# Designing a minibinder for FMN reductase, mutation by mutation

Our target is FMN reductase (NADH) 2 from Pseudomonadota.

Target sequence: MAGAEIAAQAAFKTALRRFTSTICLITTEWEGARYGMAATAVQSVTADPPTLLVCINQSASISGPLKLTGKFAVNMLHLSHAPLVPLFSGKLKGEERFAHGEWIAAGGVPILADAQAAFVCSLNSAVTVGTHDVVLGEVIEARFIENIAPLLYEDGKLVRSAALIDAAA

Starting binder: KIKFIMRFKINSDNVTDEELEEISAEVRERVEQYQDLLELETPEQVEGFAAFLLEQLAADRGIEGEIDVDVEIEQ

This is the structural model for those sequences.
Amino acid sequence: MAGAEIAAQAAFKTALRRFTSTICLITTEWEGARYGMAATAVQSVTADPPTLLVCINQSASISGPLKLTGKFAVNMLHLSHAPLVPLFSGKLKGEERFAHGEWIAAGGVPILADAQAAFVCSLNSAVTVGTHDVVLGEVIEARFIENIAPLLYEDGKLVRSAALIDAAA
Amino acid sequence: KIKFIMRFKINSDNVTDEELEEISAEVRERVEQYQDLLELETPEQVEGFAAFLLEQLAADRGIEGEIDVDVEIEQ
């Protein structure tokens, strides 16, 4: 059991690294203060109604405010936004982080004006699983830019996407 | 070129010292690799990126627990 369990664990850990994820900033505003966190556990669930899923660590400073306001944004990052990731991933808090990047208000929450895509969400439900909440948000507004170059995470690296077939001749 | 000292902890019963050191080494390598791209100039920025990576790499390994990253400028 122990030997087989160790081998299965090692394979599982390596296999997980093969998932490629978009890097997003999850943002909200509560009582005049803005909150944000970098996240990779973001997924489209269904289009009717338009619904996104986000996993949020309950220890993150945004967790309480997000549930209290019932509103949040999902800001899918473009390659140009890579320097924002450090600002929204650690112990740094507060408004100084929002001095970086072009933030505007939509639906009562901050959104990144030039995000690859930005979704303003109304909180639908949240389910606690261990240390995290699985949060469902109904999308009430979506924006995007035409240039497609999302910032991705894969195998411990920041990566970019490439089309399998070049459209130019 | 600013150099940083990084210390990592994961508050977990299911991580060995060897696993933590493997993850820590990878995080240190990536921070150095991405320092210019991410414009990492302060301990707070380095801590933020290191924490991002540590969270991803710990999750990839099924390690549950609060992470902690302390960063200071090497002098």

Every structure and binding effect we discuss is a computed prediction, not a measurement.

## Candidate 1

We begin with three binder mutations: E to L at position 19, E to Q at 26, and Q to K at 56. The glutamates form salt bridges with target K13 and R17, respectively, while Q56 touches target T40 and Y153.

Put simply, we expect this binder to stick less tightly, so the starting sequence remains our working design. K56 preserves the old contacts, but both salt bridges disappear, which probably explains the decline.

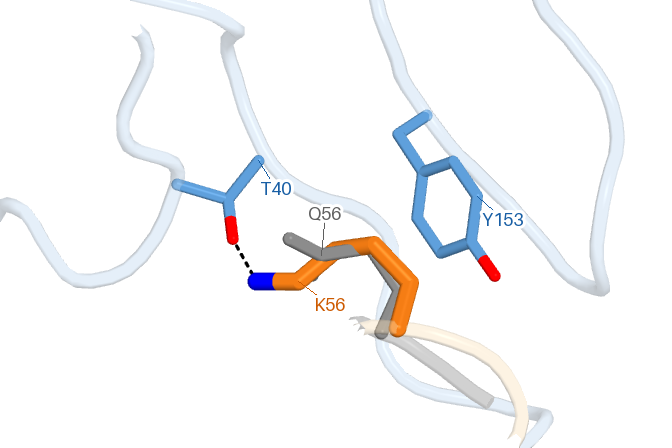
Q to K at position 56, with the old side chain gray, the new one orange, and target T40 and Y153 blue. Here and below, any dashes link polar atoms that lie close in one sampled model; the description keeps to bonds found in a majority of the models.

## Candidate 2

Next come L to F at position 38 and E to L at 44. In the binder's first helix, L38 nestles against target A82, P86 and L158; E44 has no lasting contact.

With these in place, predicted binding is far weaker than for the working design. No reliable pose emerges, so contacts cannot tell us why.

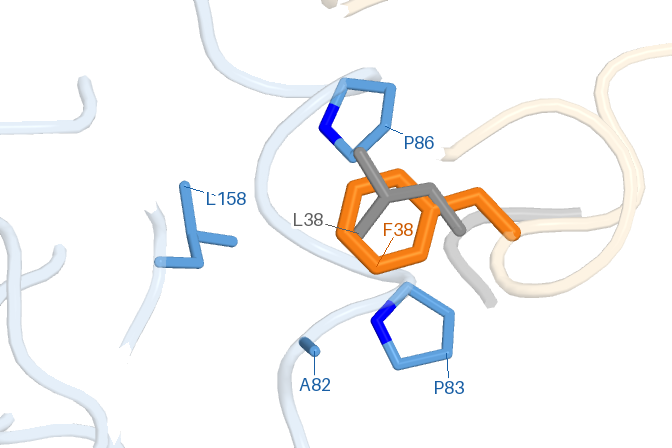
L to F at position 38, beside target A82, P86 and L158.

## Candidate 3

Now take E to K at position 19, F to L at 52, and D to E at 60. E19 pairs with target K13, and D60 touches target R17. F52, in the second helix, covers target I23, A38, T40, V85 and S89.

When these enter the working design, modelled binding declines sharply. The pose is uncertain; shrinking F52 might leave a gap, but we cannot separate the three effects.

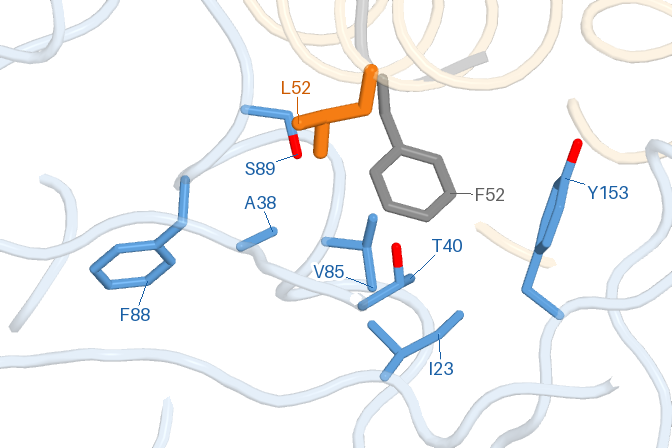
F to L at position 52, overlaid on the earlier pose near target I23, A38, T40 and V85.

## Candidate 4

Consider Q to Y at position 45, where the second helix brushes target P86 and L87.

The prediction for this variant: no gain, no loss, so we retain Q45. Tyrosine rests against target L87 and L92, but binder E39 leaves target P83, perhaps offsetting that.

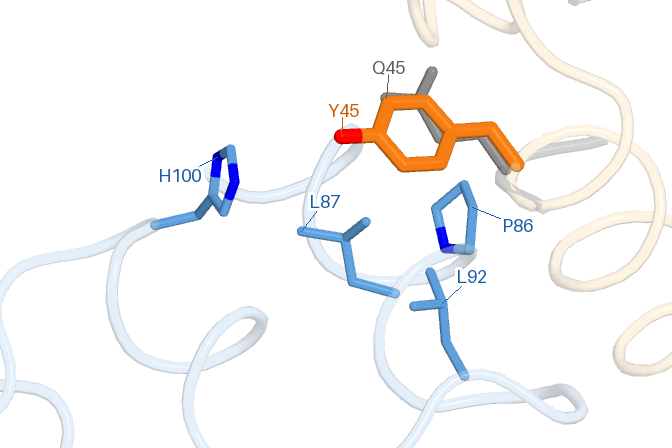
Q to Y at position 45, near target P86, L87 and L92.

## Candidate 5

We pair E to Y at position 39 with Q to K at 56. Loop residue E39 touches target P83; Q56 hydrogen-bonds to target T40 and touches Y153.

Put simply, the pair loosens the predicted grip, and we discard it. Both positions keep their partners, so contacts leave this unexplained.

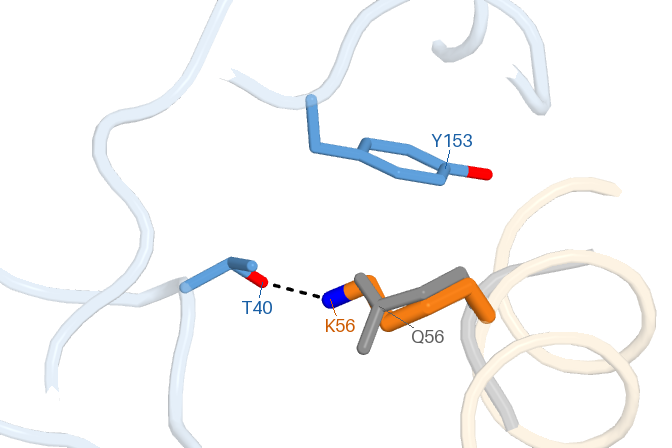
Q to K at position 56, beside target T40 and Y153.

## Candidate 6

Here is D to E at position 60 alone, in the loop following the second helix. The aspartate lies against target R17.

With glutamate in place, computed binding is stronger, and this becomes our working design. The extra methylene probably supplies the reach for its new salt bridge to R17. Binder E55 also gains a hydrogen bond to target H132.

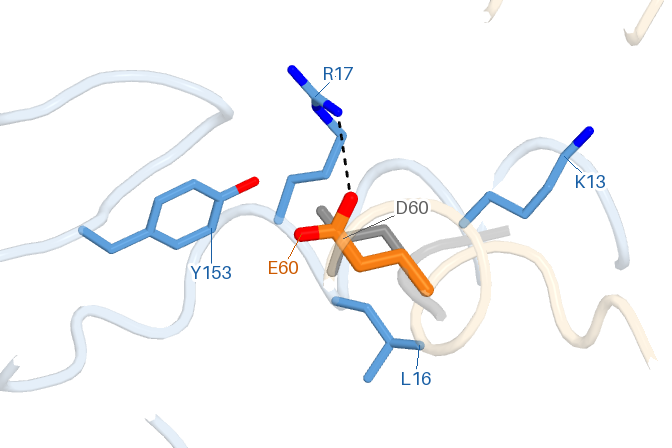
D to E at position 60, near target K13 and R17.

## Candidate 7

In the second helix, we try E to K at position 55 and L to M at 57. E55 hydrogen-bonds to target N57 and H132; binder L57 grazes target R17.

When these are introduced, predicted binding holds steady, and we adopt neither. K55 bonds to the backbone of target S89 instead, possibly an even trade, while M57 makes only glancing contacts.

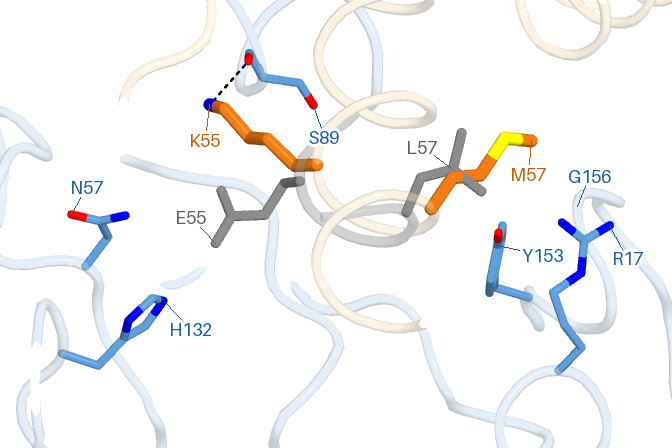
E to K at position 55 and L to M at 57, among target R17, N57, S89 and H132.

## Candidate 8

This time L to F at position 38 accompanies E to R at 47. L38 touches target A82, P86 and L158; E47 lies against target G90 and K91, hydrogen-bonding to the latter's backbone.

This variant is one to drop: it is predicted to bind far worse. F38 retains its neighbours, whereas R47 merely skims target L92. Positive charge may be unwelcome beside target K91, although the bulkier F38 could contribute.

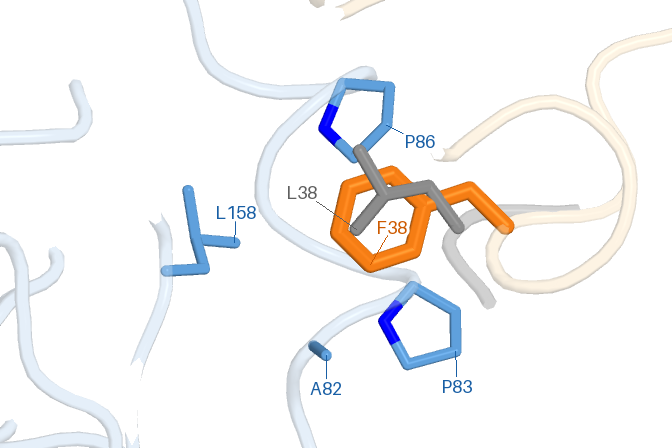
L to F at position 38, with target A82, P86 and L158.

## Candidate 9

We combine Y to F at position 34, L to R at 40, and E to I at 60. Y34 hydrogen-bonds to the backbone of target L158, L40 touches target P86, and E60 pairs with target R17.

Put simply, we expect this binder to stick far less tightly, and we leave it. Without a dependable pose, we can only suspect the lost hydroxyl, the lost acid, or the charge replacing leucine.

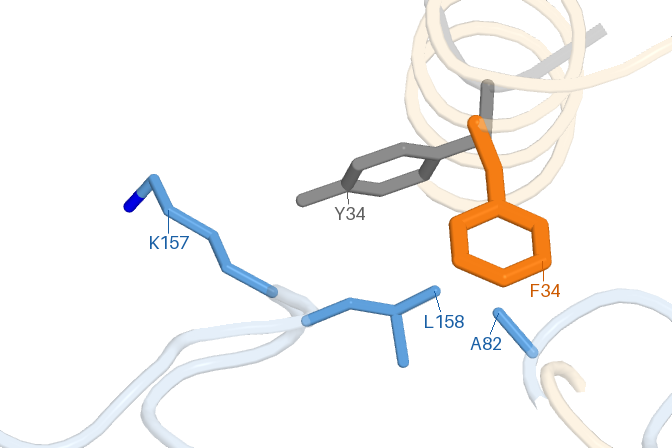
Y to F at position 34, overlaid on the earlier pose beside target K157 and L158.

## Candidate 10

Next is R to F at position 61, a loop residue resting on target K13.

With phenylalanine in place, modelled binding is about the same, so R61 stays. F61 still touches K13 and bonds to it through its own backbone, suggesting that arginine is dispensable here.

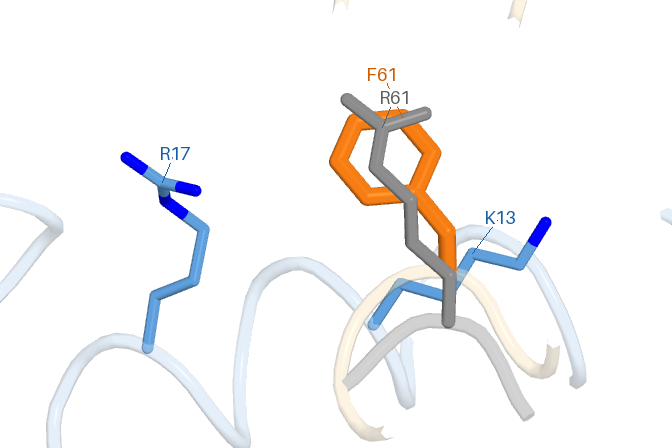
R to F at position 61, near target K13 and R17.

## Candidate 11

Now we make E to Q at position 55 and A to G at 58. E55 bonds to target N57 and H132; loop residue A58 has no stable partner.

When these are introduced, predicted binding improves, and we carry both forward. Q55 hydrogen-bonds to the backbone of target S89, and binder E64 picks up target H132. G58 makes no lasting contact but may let the loop settle differently; either mutation could be responsible.

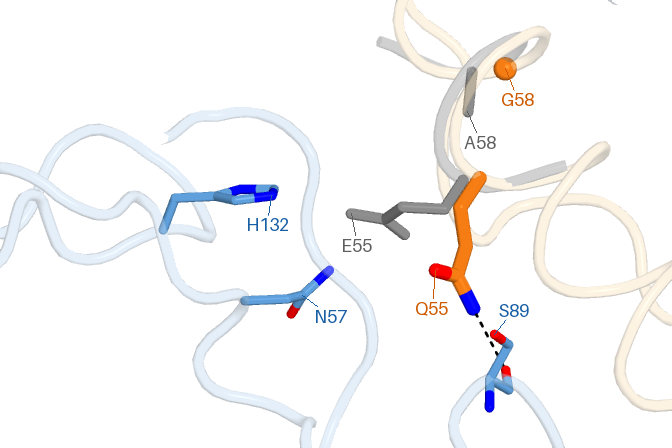
E to Q at position 55 and A to G at 58, with target N57, S89 and H132.

## Candidate 12

Take E to Q at position 47, which sits against target G90 and K91.

The computed verdict is no gain, no loss, and E47 remains. Glutamine keeps both contacts and the hydrogen bond to K91's backbone, so shape and hydrogen bonding seem to matter more than negative charge.

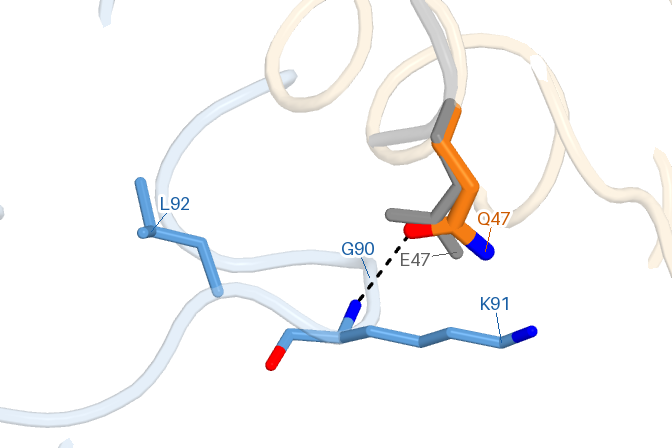
E to Q at position 47, beside target G90 and K91.

## Candidate 13

We try Q to E at position 55, A to Y at 59, and R to F at 61. Q55 bonds to target S89, A59 grazes target L16, and R61's backbone bonds to target K13.

Put simply, the trio tightens predicted binding and gives us a new working design. E55 only brushes target N57, but Y59 lies on target K13 and F61 moves to target G90 and K91. Binder E60 trades its salt bridge for hydrogen bonds to target N57 and T131. Since F61 alone was neutral earlier, the gain plausibly depends on this rearranged loop.

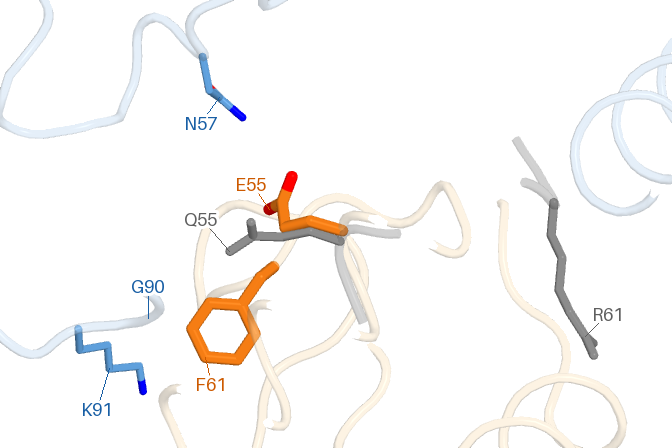
R to F at position 61 and Q to E at 55, near target N57, G90 and K91, with the old binder overlaid on the new pose.

## Candidate 14

Three rings change: F to M at position 49, F to L at 52, and F to M at 61. On the target, F49 touches P86 and L158; F52 covers I23, A38, T40 and V85; and F61 meets G90 and K91.

With these in place, expected binding is much weaker, so the rings stay. M49 retains only target L158, L52 shifts to target S89, and M61 skims target K13 and R17. The replacements probably cover these surfaces less fully.

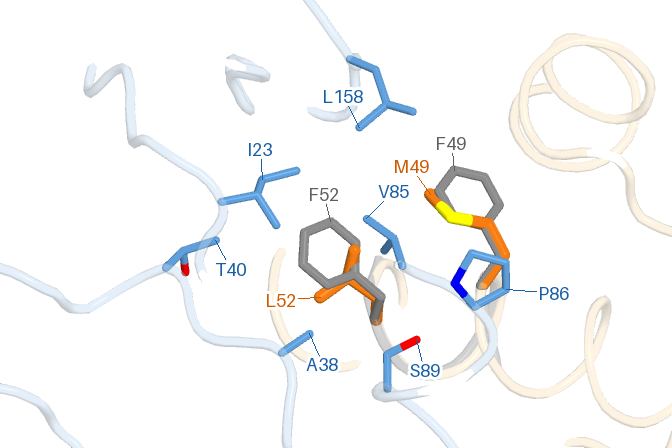
F to L at position 52 and F to M at 49, among target I23, V85, P86 and L158.

## Candidate 15

Along the second helix come G to T at position 48, F to M at 49, and F to N at 52. G48 grazes target P86, S89 and G90, while the rings cover the patches we just saw.

When these are introduced, predicted binding falls steeply, and we keep none. The pose is unresolved; crowding at 48 and lost hydrophobic packing are both plausible.

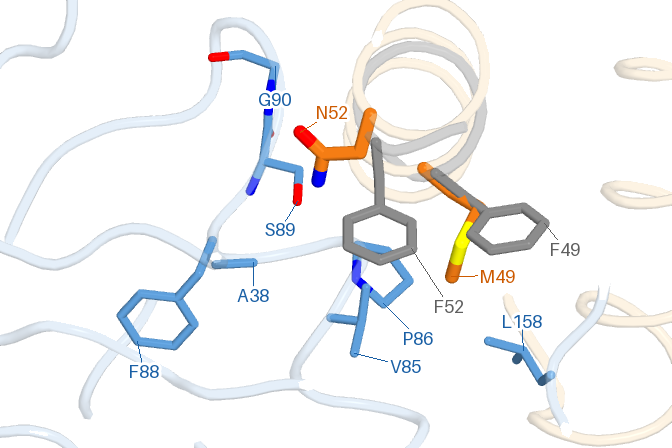
F to N at position 52 and F to M at 49, overlaid on the earlier pose near target A38, V85, P86 and L158.

## Candidate 16

Consider R to E at position 30, E to T at 47, and F to I at 49. R30 bonds to the backbone of target G156, beside positively charged K157. E47 touches target G90 and K91, and F49 target P86 and L158.

This variant goes: it is modelled to bind worse. E30 gains a salt bridge to target K157, but T47 loses steady contact and I49 only brushes the surface. Those losses probably outweigh the new pairing.

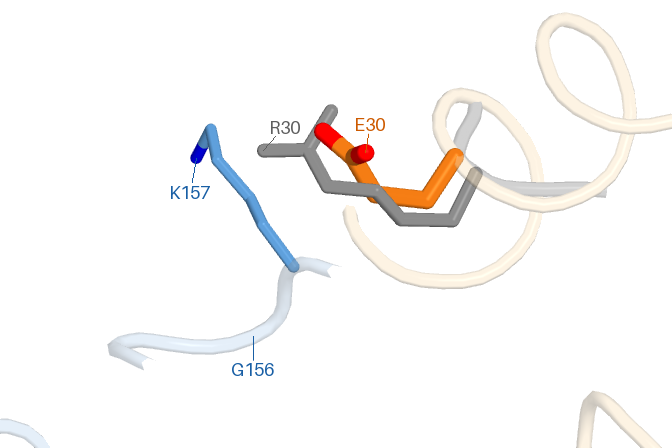
R to E at position 30, beside target G156 and K157.

## Candidate 17

Now comes G to E at position 58, where the loop lightly touches target K13.

Put simply, glutamate makes the predicted grip far looser, so glycine stays. E58 finds no steady partner, and binder Q45, Q56 and L57 lose packing contacts. This loop arrangement may need glycine's backbone freedom.

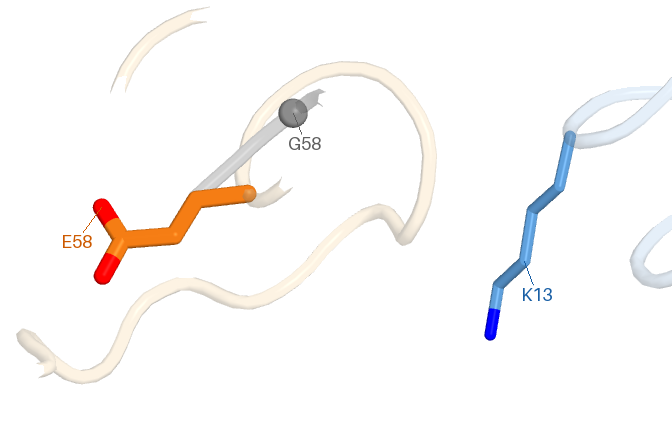
G to E at position 58, near target K13.

## Candidate 18

We turn to E to L at position 39, against target P83.

With leucine in place, computed binding is about the same, and we keep E39. Leucine also touches P83, suggesting that this contact needs no charge.

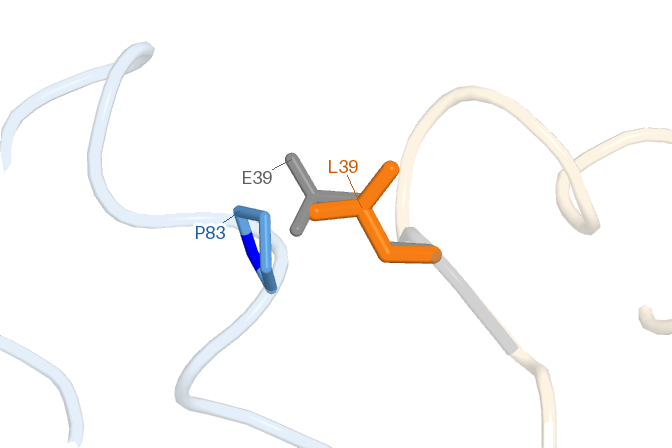
E to L at position 39, beside target P83.

## What this target wants

Our best design is candidate 13, predicted to bind far better than the start. It differs only in one loop, carrying G58, Y59, E60 and F61.

Final binder: KIKFIMRFKINSDNVTDEELEEISAEVRERVEQYQDLLELETPEQVEGFAAFLLEQLGYEFGIEGEIDVDVEIEQ

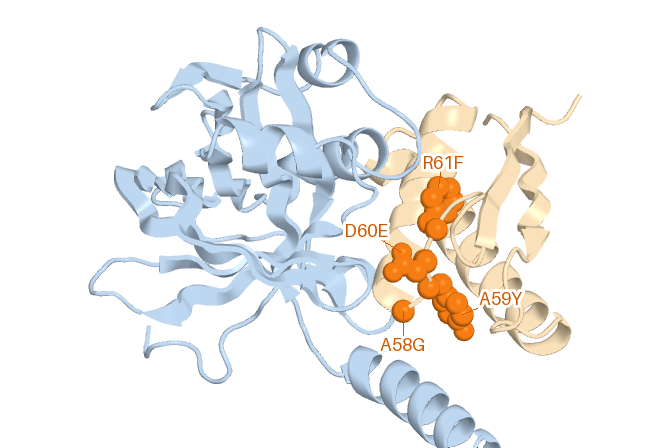
The final complex, with the target pale blue, the binder pale orange, and side chains that differ from the start as orange spheres.

The predictions favor a hydrophobic centre: binder F52 over target I23, A38, T40 and V85, with binder L38 and F49 against target P86 and L158. Around it, the binder's R30, Y34 and E47 hydrogen-bond to the target backbone, with glutamine serving equally at 47. Binder Q56 bonds to target T40, and acids at 26 and 68 pair with target R17 and K91.

In the binder's loop, the predictions favor glycine at 58 and glutamate at 60, flanked by aromatic rings at 59 and 61. They argue directly against glutamate at 58. More tentatively, because these mutations come in combinations, they discourage losing the rings at 49 and 52, phenylalanine at 38, arginine or threonine at 47, and lysine at 56.